Scientist: The target is a cupin from Actinomycetes, possibly one domain of it: MAGFVTVLQTGDTLSAAGHFAGPWRDFRRVRIEPGASETVVGDTVEAAIFVMSGAVSVRVGDTDTPVEEGGALAVGLGSRVDLVARENGAELFITTLNVDLG
The starting design is an 82-residue minibinder: SEEEKDKLRLFKAFVMTLAIKLVRFEDYPELKKQALSSKFFEDLFGDKLEDKADEVEELFKQYIDGKLSAEELIEELEKVLQ

A model of the two together, with the target as the first chain:
Amino acid sequence: MAGFVTVLQTGDTLSAAGHFAGPWRDFRRVRIEPGASETVVGDTVEAAIFVMSGAVSVRVGDTDTPVEEGGALAVGLGSRVDLVARENGAELFITTLNVDLG
Amino acid sequence: SEEEKDKLRLFKAFVMTLAIKLVRFEDYPELKKQALSSKFFEDLFGDKLEDKADEVEELFKQYIDGKLSAEELIEELEKVLQ
Repeated sequence: MAGFVTVLQTGDTLSAAGHFAGPWRDFRRVRIEPGASETVVGDTVEAAIFVMSGAVSVRVGDTDTPVEEGGALAVGLGSRVDLVARENGAELFITTLNVDLG
Repeated sequence: SEEEKDKLRLFKAFVMTLAIKLVRFEDYPELKKQALSSKFFEDLFGDKLEDKADEVEELFKQYIDGKLSAEELIEELEKVLQ
């Protein structure tokens, strides 16, 4: 399974099922065009997000926090985060973990 | 090469997201086990990043052993992954 994540192209989602032990669910590499947005919701998952290039405004409720290239953030269970790409767009790496609610 | 640069960017992205998950999310013992495993990183990225994977594993070990704070872990990872 060498290099599994390194084949991830922009726009791809790779499922962890059958490839990794533990709670991993998927890995996404996504481009957000300038002014566009992406929403990450911690419904049944917990997520982490890394800004690979560009910048986003991170919106949680009334809070708006800029995160530039090299920044990372977590989305906990029950949380909703809106990511709005700034004037040059942004490329994000997003990973999710399954949460056992049972 | 451009492929090598992109591979390093993905490696950095993965390591930083793993670090955030370990710092923020407590009930994932498998993540701790994987963070301490050369095989896990080699399976994800191949063997050409072995030296960086070894440095990253040592930092995760120091964090898990309580020798680094969460902030210190993030700072040291950023230095290794520049």
Where does it sit?

Colleague: Its first helix lies across a largely hydrophobic sheet that includes target residues A48, F50, M52 and F93. The following loop and second helix meet target P23, W24 and L97, and the third helix reaches target F4, V5 and F20. All structures and effects on binding here are computed predictions, with nothing measured. Each round changes the template, meaning the best design so far, and is compared with it.

Scientist: What does F25H do?

Colleague: It comes out far behind in the prediction. Binder F25, in the loop after the first helix, rests against target E46, A74 and G76. With histidine there is no reliable binding pose, so this template may depend on the larger, nonpolar ring.

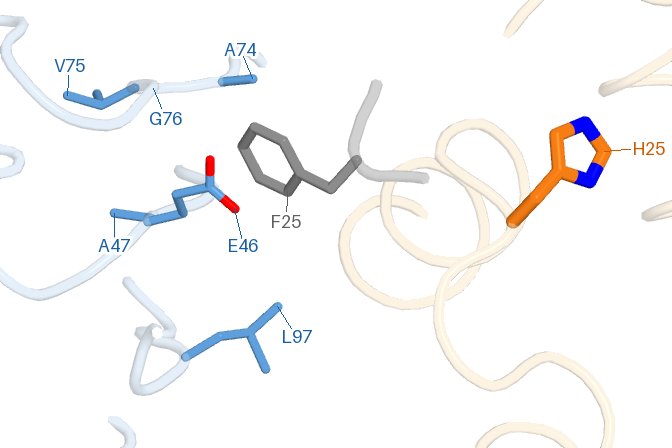
F25H overlaid on the template's pose near target E46, A74 and G76, with the old side chain gray, the new one orange and target residues blue. Throughout, dashed lines are the polar contacts of just the one model drawn; the text goes by what most predictions agree on, which may be fewer bonds.

Scientist: And L36V?

Colleague: That comes out ahead in the prediction and becomes the template. Neither leucine nor valine at this second-helix position keeps steady contact with the target. Binder D43 gains a backbone hydrogen bond to target F4, so the smaller side chain may act indirectly, by letting the helices settle differently.

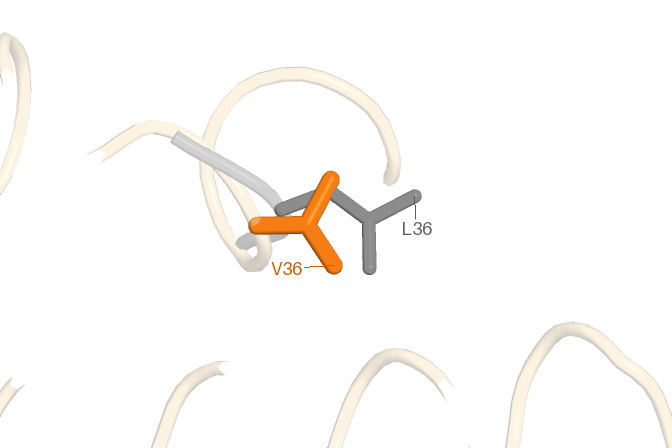
L36V, with no target residue near enough to draw.

Scientist: How does A13N fare?

Colleague: The prediction puts it far behind. Binder A13 points from the first helix at target F50, M52 and F93, and with asparagine the complex becomes uncertain. A larger, polar group probably fits poorly against that oily patch.

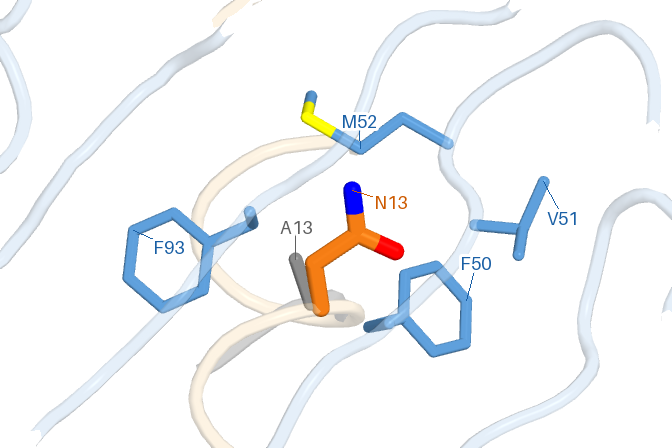
A13N overlaid on the template's pose near target F50, M52 and F93.

Scientist: What about F25V?

Colleague: It comes out far behind, with no dependable predicted pose. Valine is hydrophobic but probably too short to replace the ring against target E46, A74 and G76. Hydrophobicity alone seems insufficient here.

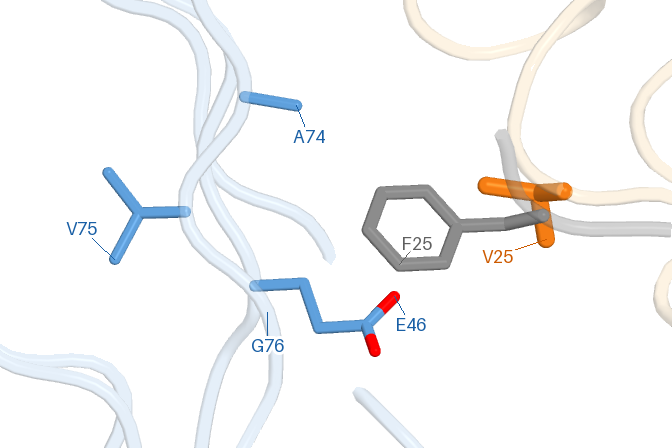
F25V beside target E46, A74 and G76.

Scientist: And I20F?

Colleague: In the prediction it falls far behind. Binder I20, on the first helix, lies against target A72 and A74, whereas the phenylalanine variant has no convincing placement. Those small alanines likely allow a close approach that a rigid ring obstructs.

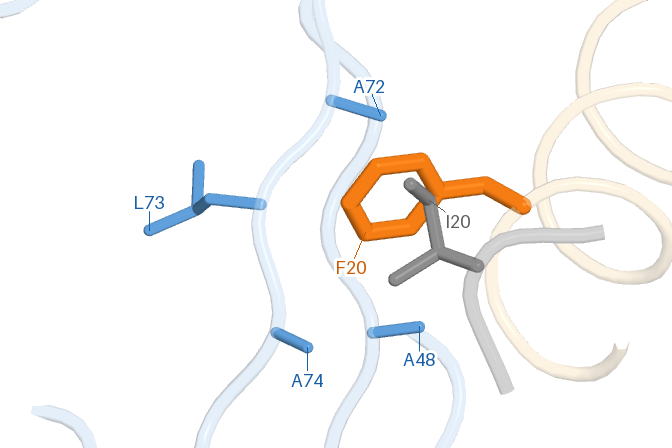
I20F beside target A48, A72 and A74.

Scientist: What happens with R9G?

Colleague: It comes out far behind in the prediction. Binder R9 leans on target M52 and forms a salt bridge with target E91, though it also sits near the like charge of target R29. Glycine leaves the pose in doubt, perhaps because it both removes the side chain and weakens the first helix.

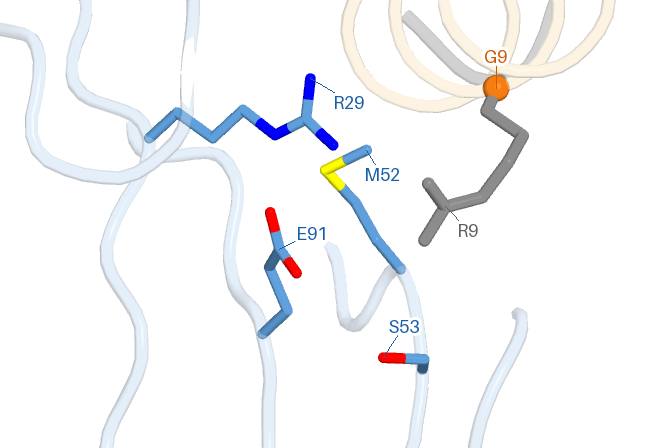
R9G beside target R29, M52 and E91.

Scientist: How about Y28F?

Colleague: The prediction leaves it far behind. Binder Y28, in the loop, touches target P23 and L97 and hydrogen bonds to target E46. Phenylalanine lacks the hydroxyl and only grazes E46. Binder T17 gains contact with target T95, but binder L10 loses target T6 and R29, and binder F40 loses target W24. The hydroxyl may help position this template as a whole.

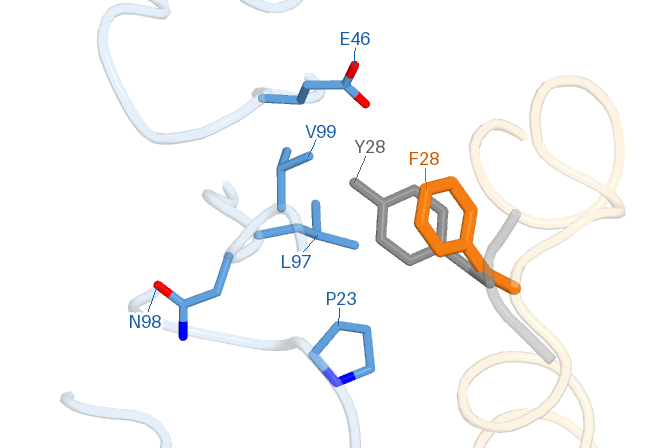
Y28F beside target P23, E46 and L97.

Scientist: And D6M?

Colleague: It comes out far behind in the prediction, without a trustworthy pose. Binder D6, early in the first helix, makes a salt bridge with target R29. Uncharged methionine cannot, and it may leave the repulsion between that arginine and binder R9 unbalanced.

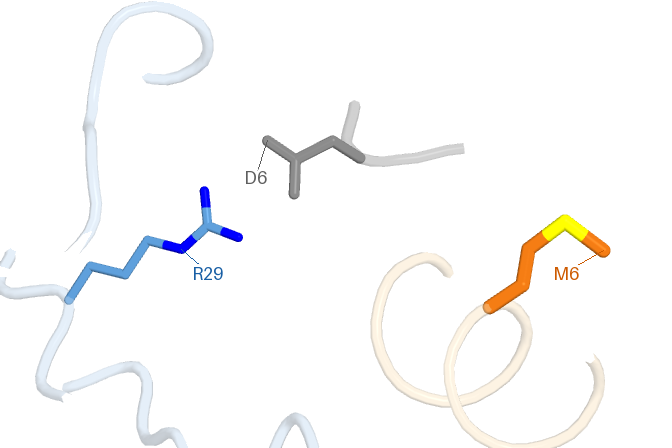
D6M overlaid on the template's pose near target R29.

Scientist: What does T17M give?

Colleague: A design far behind in the prediction. Binder T17, on the first helix, sits against target A48, I49 and F50. No clear pose emerges with methionine, whose long side chain probably lacks room between helix and sheet.

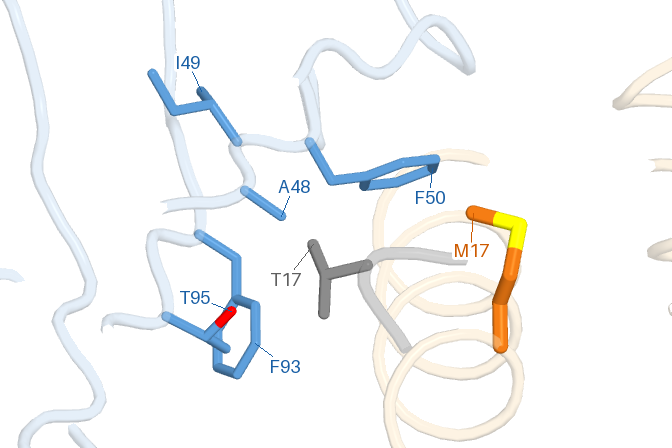
T17M overlaid on the template's pose near target A48, I49 and F50.

Scientist: And F14L?

Colleague: That comes out far behind in the prediction. Binder F14 reaches from the first helix to the aromatic rings of target W24, F27 and F93. Leucine keeps F27 and F93 but loses W24, while binder I20 slips off target A74. Spanning the whole cluster seems to take a broader side chain.

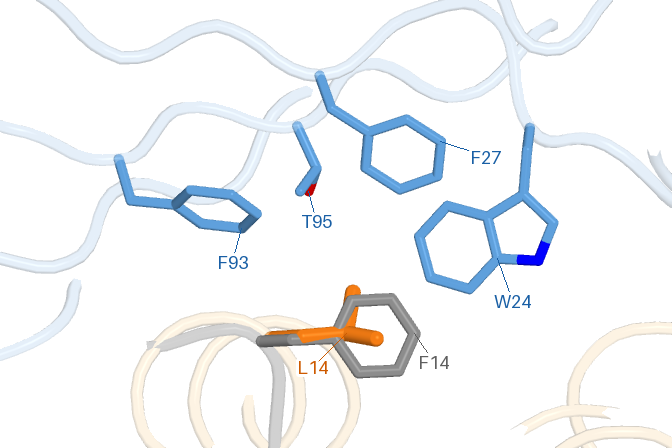
F14L beside target W24, F27 and F93.

Scientist: How does F40W do?

Colleague: It lands far behind in the prediction. Binder F40, on the third helix, nestles against target F20 and W24. Tryptophan is also aromatic, yet it yields no reliable complex, suggesting that its double ring is too bulky.

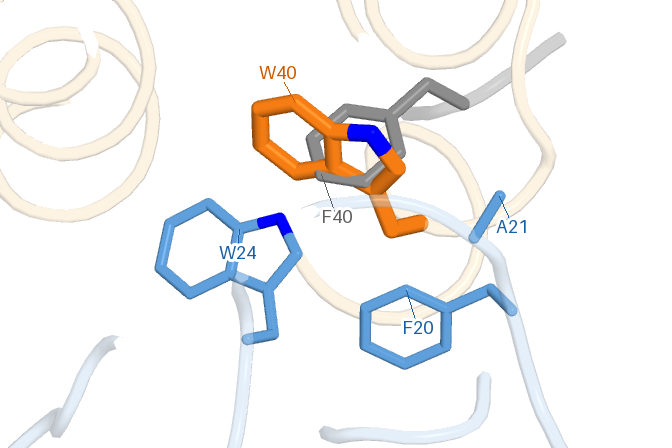
F40W overlaid on the template's pose near target F20, A21 and W24.

Scientist: What about A13L?

Colleague: It comes out far behind, and the predicted pose is uncertain. Leucine suits the chemistry of target F50, M52 and F93, but it fares as poorly as asparagine. Size is the likely common problem, since alanine lets the helix lie close to the sheet.

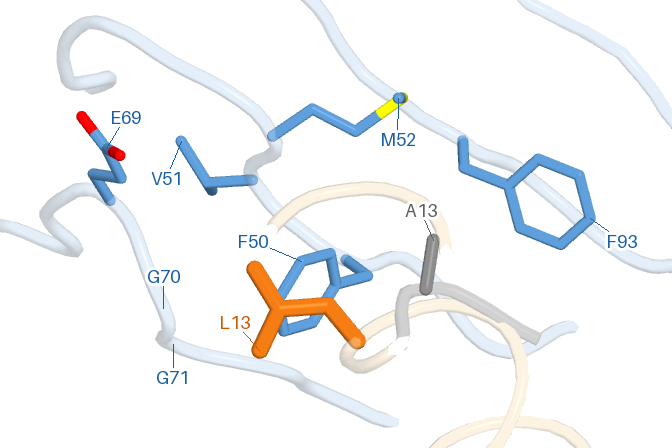
A13L overlaid on the template's pose near target F50, M52 and F93.

Scientist: And K21H?

Colleague: It comes out ahead in the prediction, so the template now carries L36V+K21H. Binder K21, on the first helix, lies against target A47, A48 and L97. Histidine keeps those contacts, adds target W24 and T95, and hydrogen bonds to T95. Binder T17 also gains T95, and binder I20 gains target A48. A compact ring that can hydrogen bond seems to suit this mostly nonpolar spot better than a flexible, charged chain.

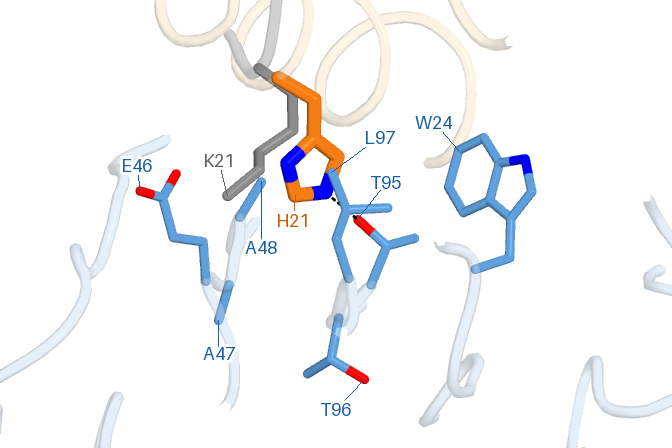
K21H beside target W24, A47, A48, T95 and L97.

Scientist: What does F25H do on this template?

Colleague: It comes out about level in the prediction and is not kept. Binder F25 now rests on target E46 and L97, and histidine trades that packing for a hydrogen bond to E46. The same change was very costly on the starting design, so the intervening changes apparently make the binder less dependent on this position.

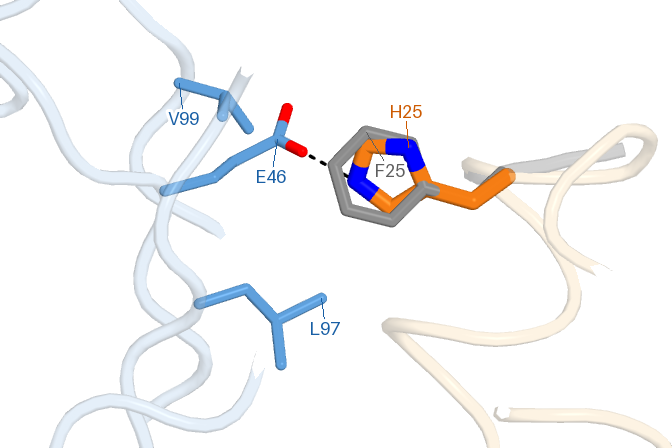
F25H beside target E46, L97 and V99.

Scientist: And F14H?

Colleague: The prediction puts it far behind. Like leucine, histidine keeps target F27 and F93 but loses target W24. Binder T17 gains target F93 and binder F25 gains target V99, while binder L10 loses target R29 and binder F45 loses target V5. Both replacements suggest that this cluster needs a full-sized nonpolar ring.

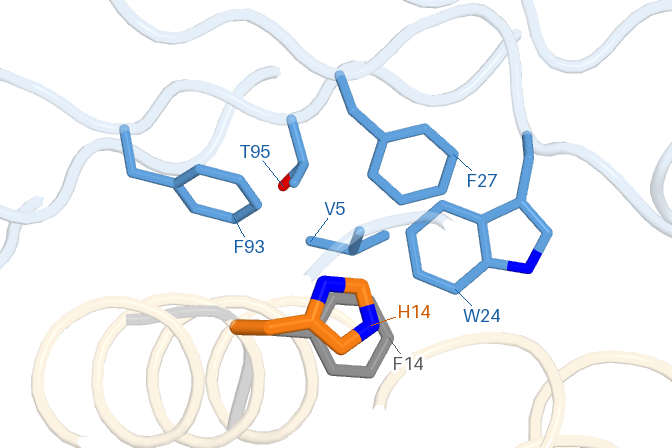
F14H beside target W24, F27 and F93.

Scientist: How does T17I fare?

Colleague: It comes out far behind in the prediction, with no credible pose. Binder T17 now touches target A48, I49 and T95 and hydrogen bonds to T95. Isoleucine adds bulk and removes the hydroxyl. Methionine also did badly before that bond appeared, so crowding may be the shared cause.

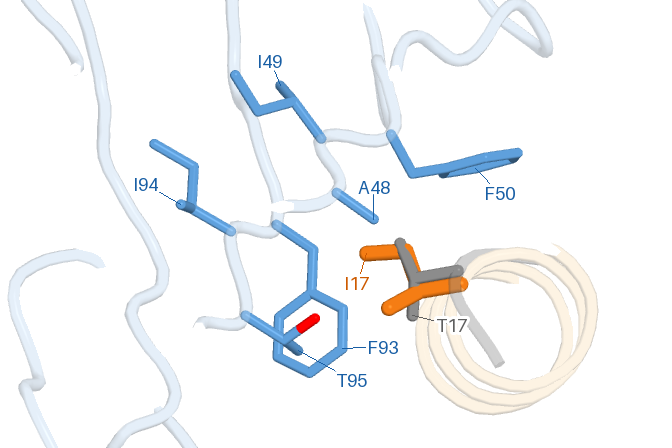
T17I beside target A48, I49 and T95.

Scientist: What about F25T?

Colleague: It comes out roughly even in the prediction, and the template stays. Threonine gives up the ring's contacts with target E46 and L97 and forms no lasting replacement. Similarly sized valine was very costly before K21H, which suggests that the added contacts around binder H21 make this ring dispensable.

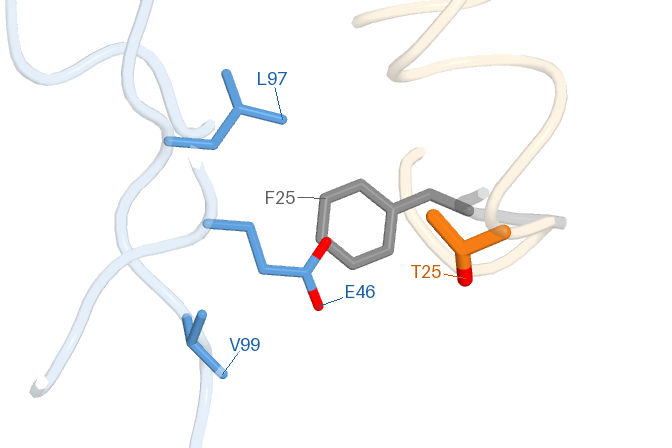
F25T beside target E46, L97 and V99.

Scientist: And D54E?

Colleague: The prediction has it about level, so it is not adopted. Binder position 54, on the fourth helix, has no steady target contact with either residue, and the charge is unchanged.

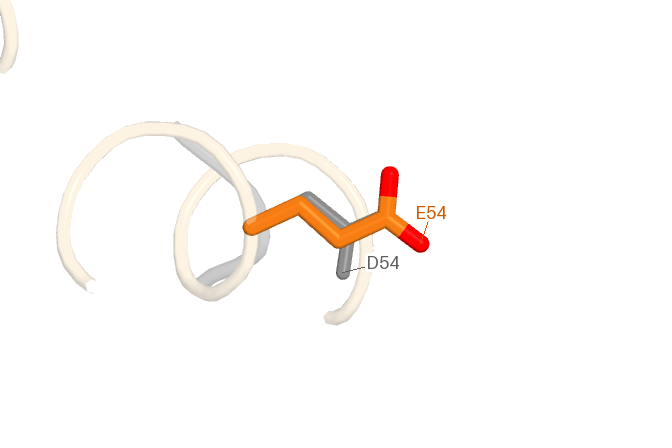
D54E, with no target residue near enough to draw.

Scientist: What does E30D do?

Colleague: It comes out essentially tied in the prediction, leaving the template as it is. On the binder's second helix, either acid touches target A21 and G22, so the extra length of glutamate seems unnecessary.

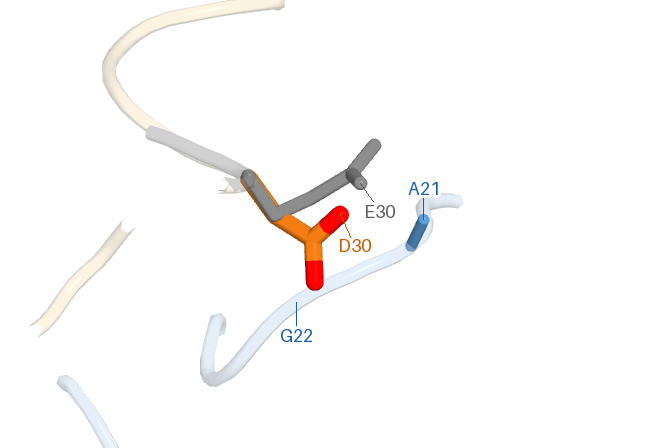
E30D beside target A21 and G22.

Scientist: Which design is best overall?

Colleague: The one with L36V+K21H, which comes out far ahead of the start in the prediction and has a confidently modelled interface. Its sequence is: SEEEKDKLRLFKAFVMTLAIHLVRFEDYPELKKQAVSSKFFEDLFGDKLEDKADEVEELFKQYIDGKLSAEELIEELEKVLQ

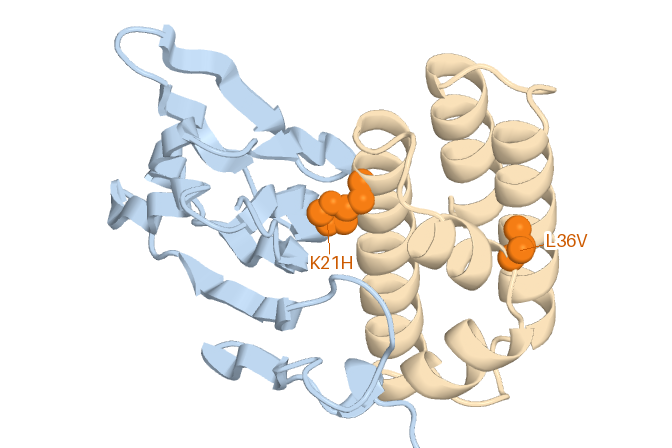
The whole final complex, with the target pale blue, the binder pale orange and the side chains of L36V+K21H as orange spheres.

Scientist: So what does this target want from a binder?

Colleague: The predictions favor a helix lying close against the sheet, with small residues at binder positions 13 and 17 and a compact hydrophobic one at 20. They favor phenylalanine at binder positions 14 and 40, both touching target W24, and histidine at 21, hydrogen bonded to target T95. Valine at binder position 36 helps, probably indirectly.

They also favor keeping binder D6 paired with target R29. Binder R9 and Y28 are worth retaining too, although neither keeps its bond to a target glutamate in the best design and both were changed only on an earlier template. On the best design, binder positions 25, 30 and 54 tolerate the replacements tried. The changes to avoid, by these predictions, are extra bulk at binder positions 13, 17, 20 or 40, a smaller side chain at 14, and loss of the negative charge at 6.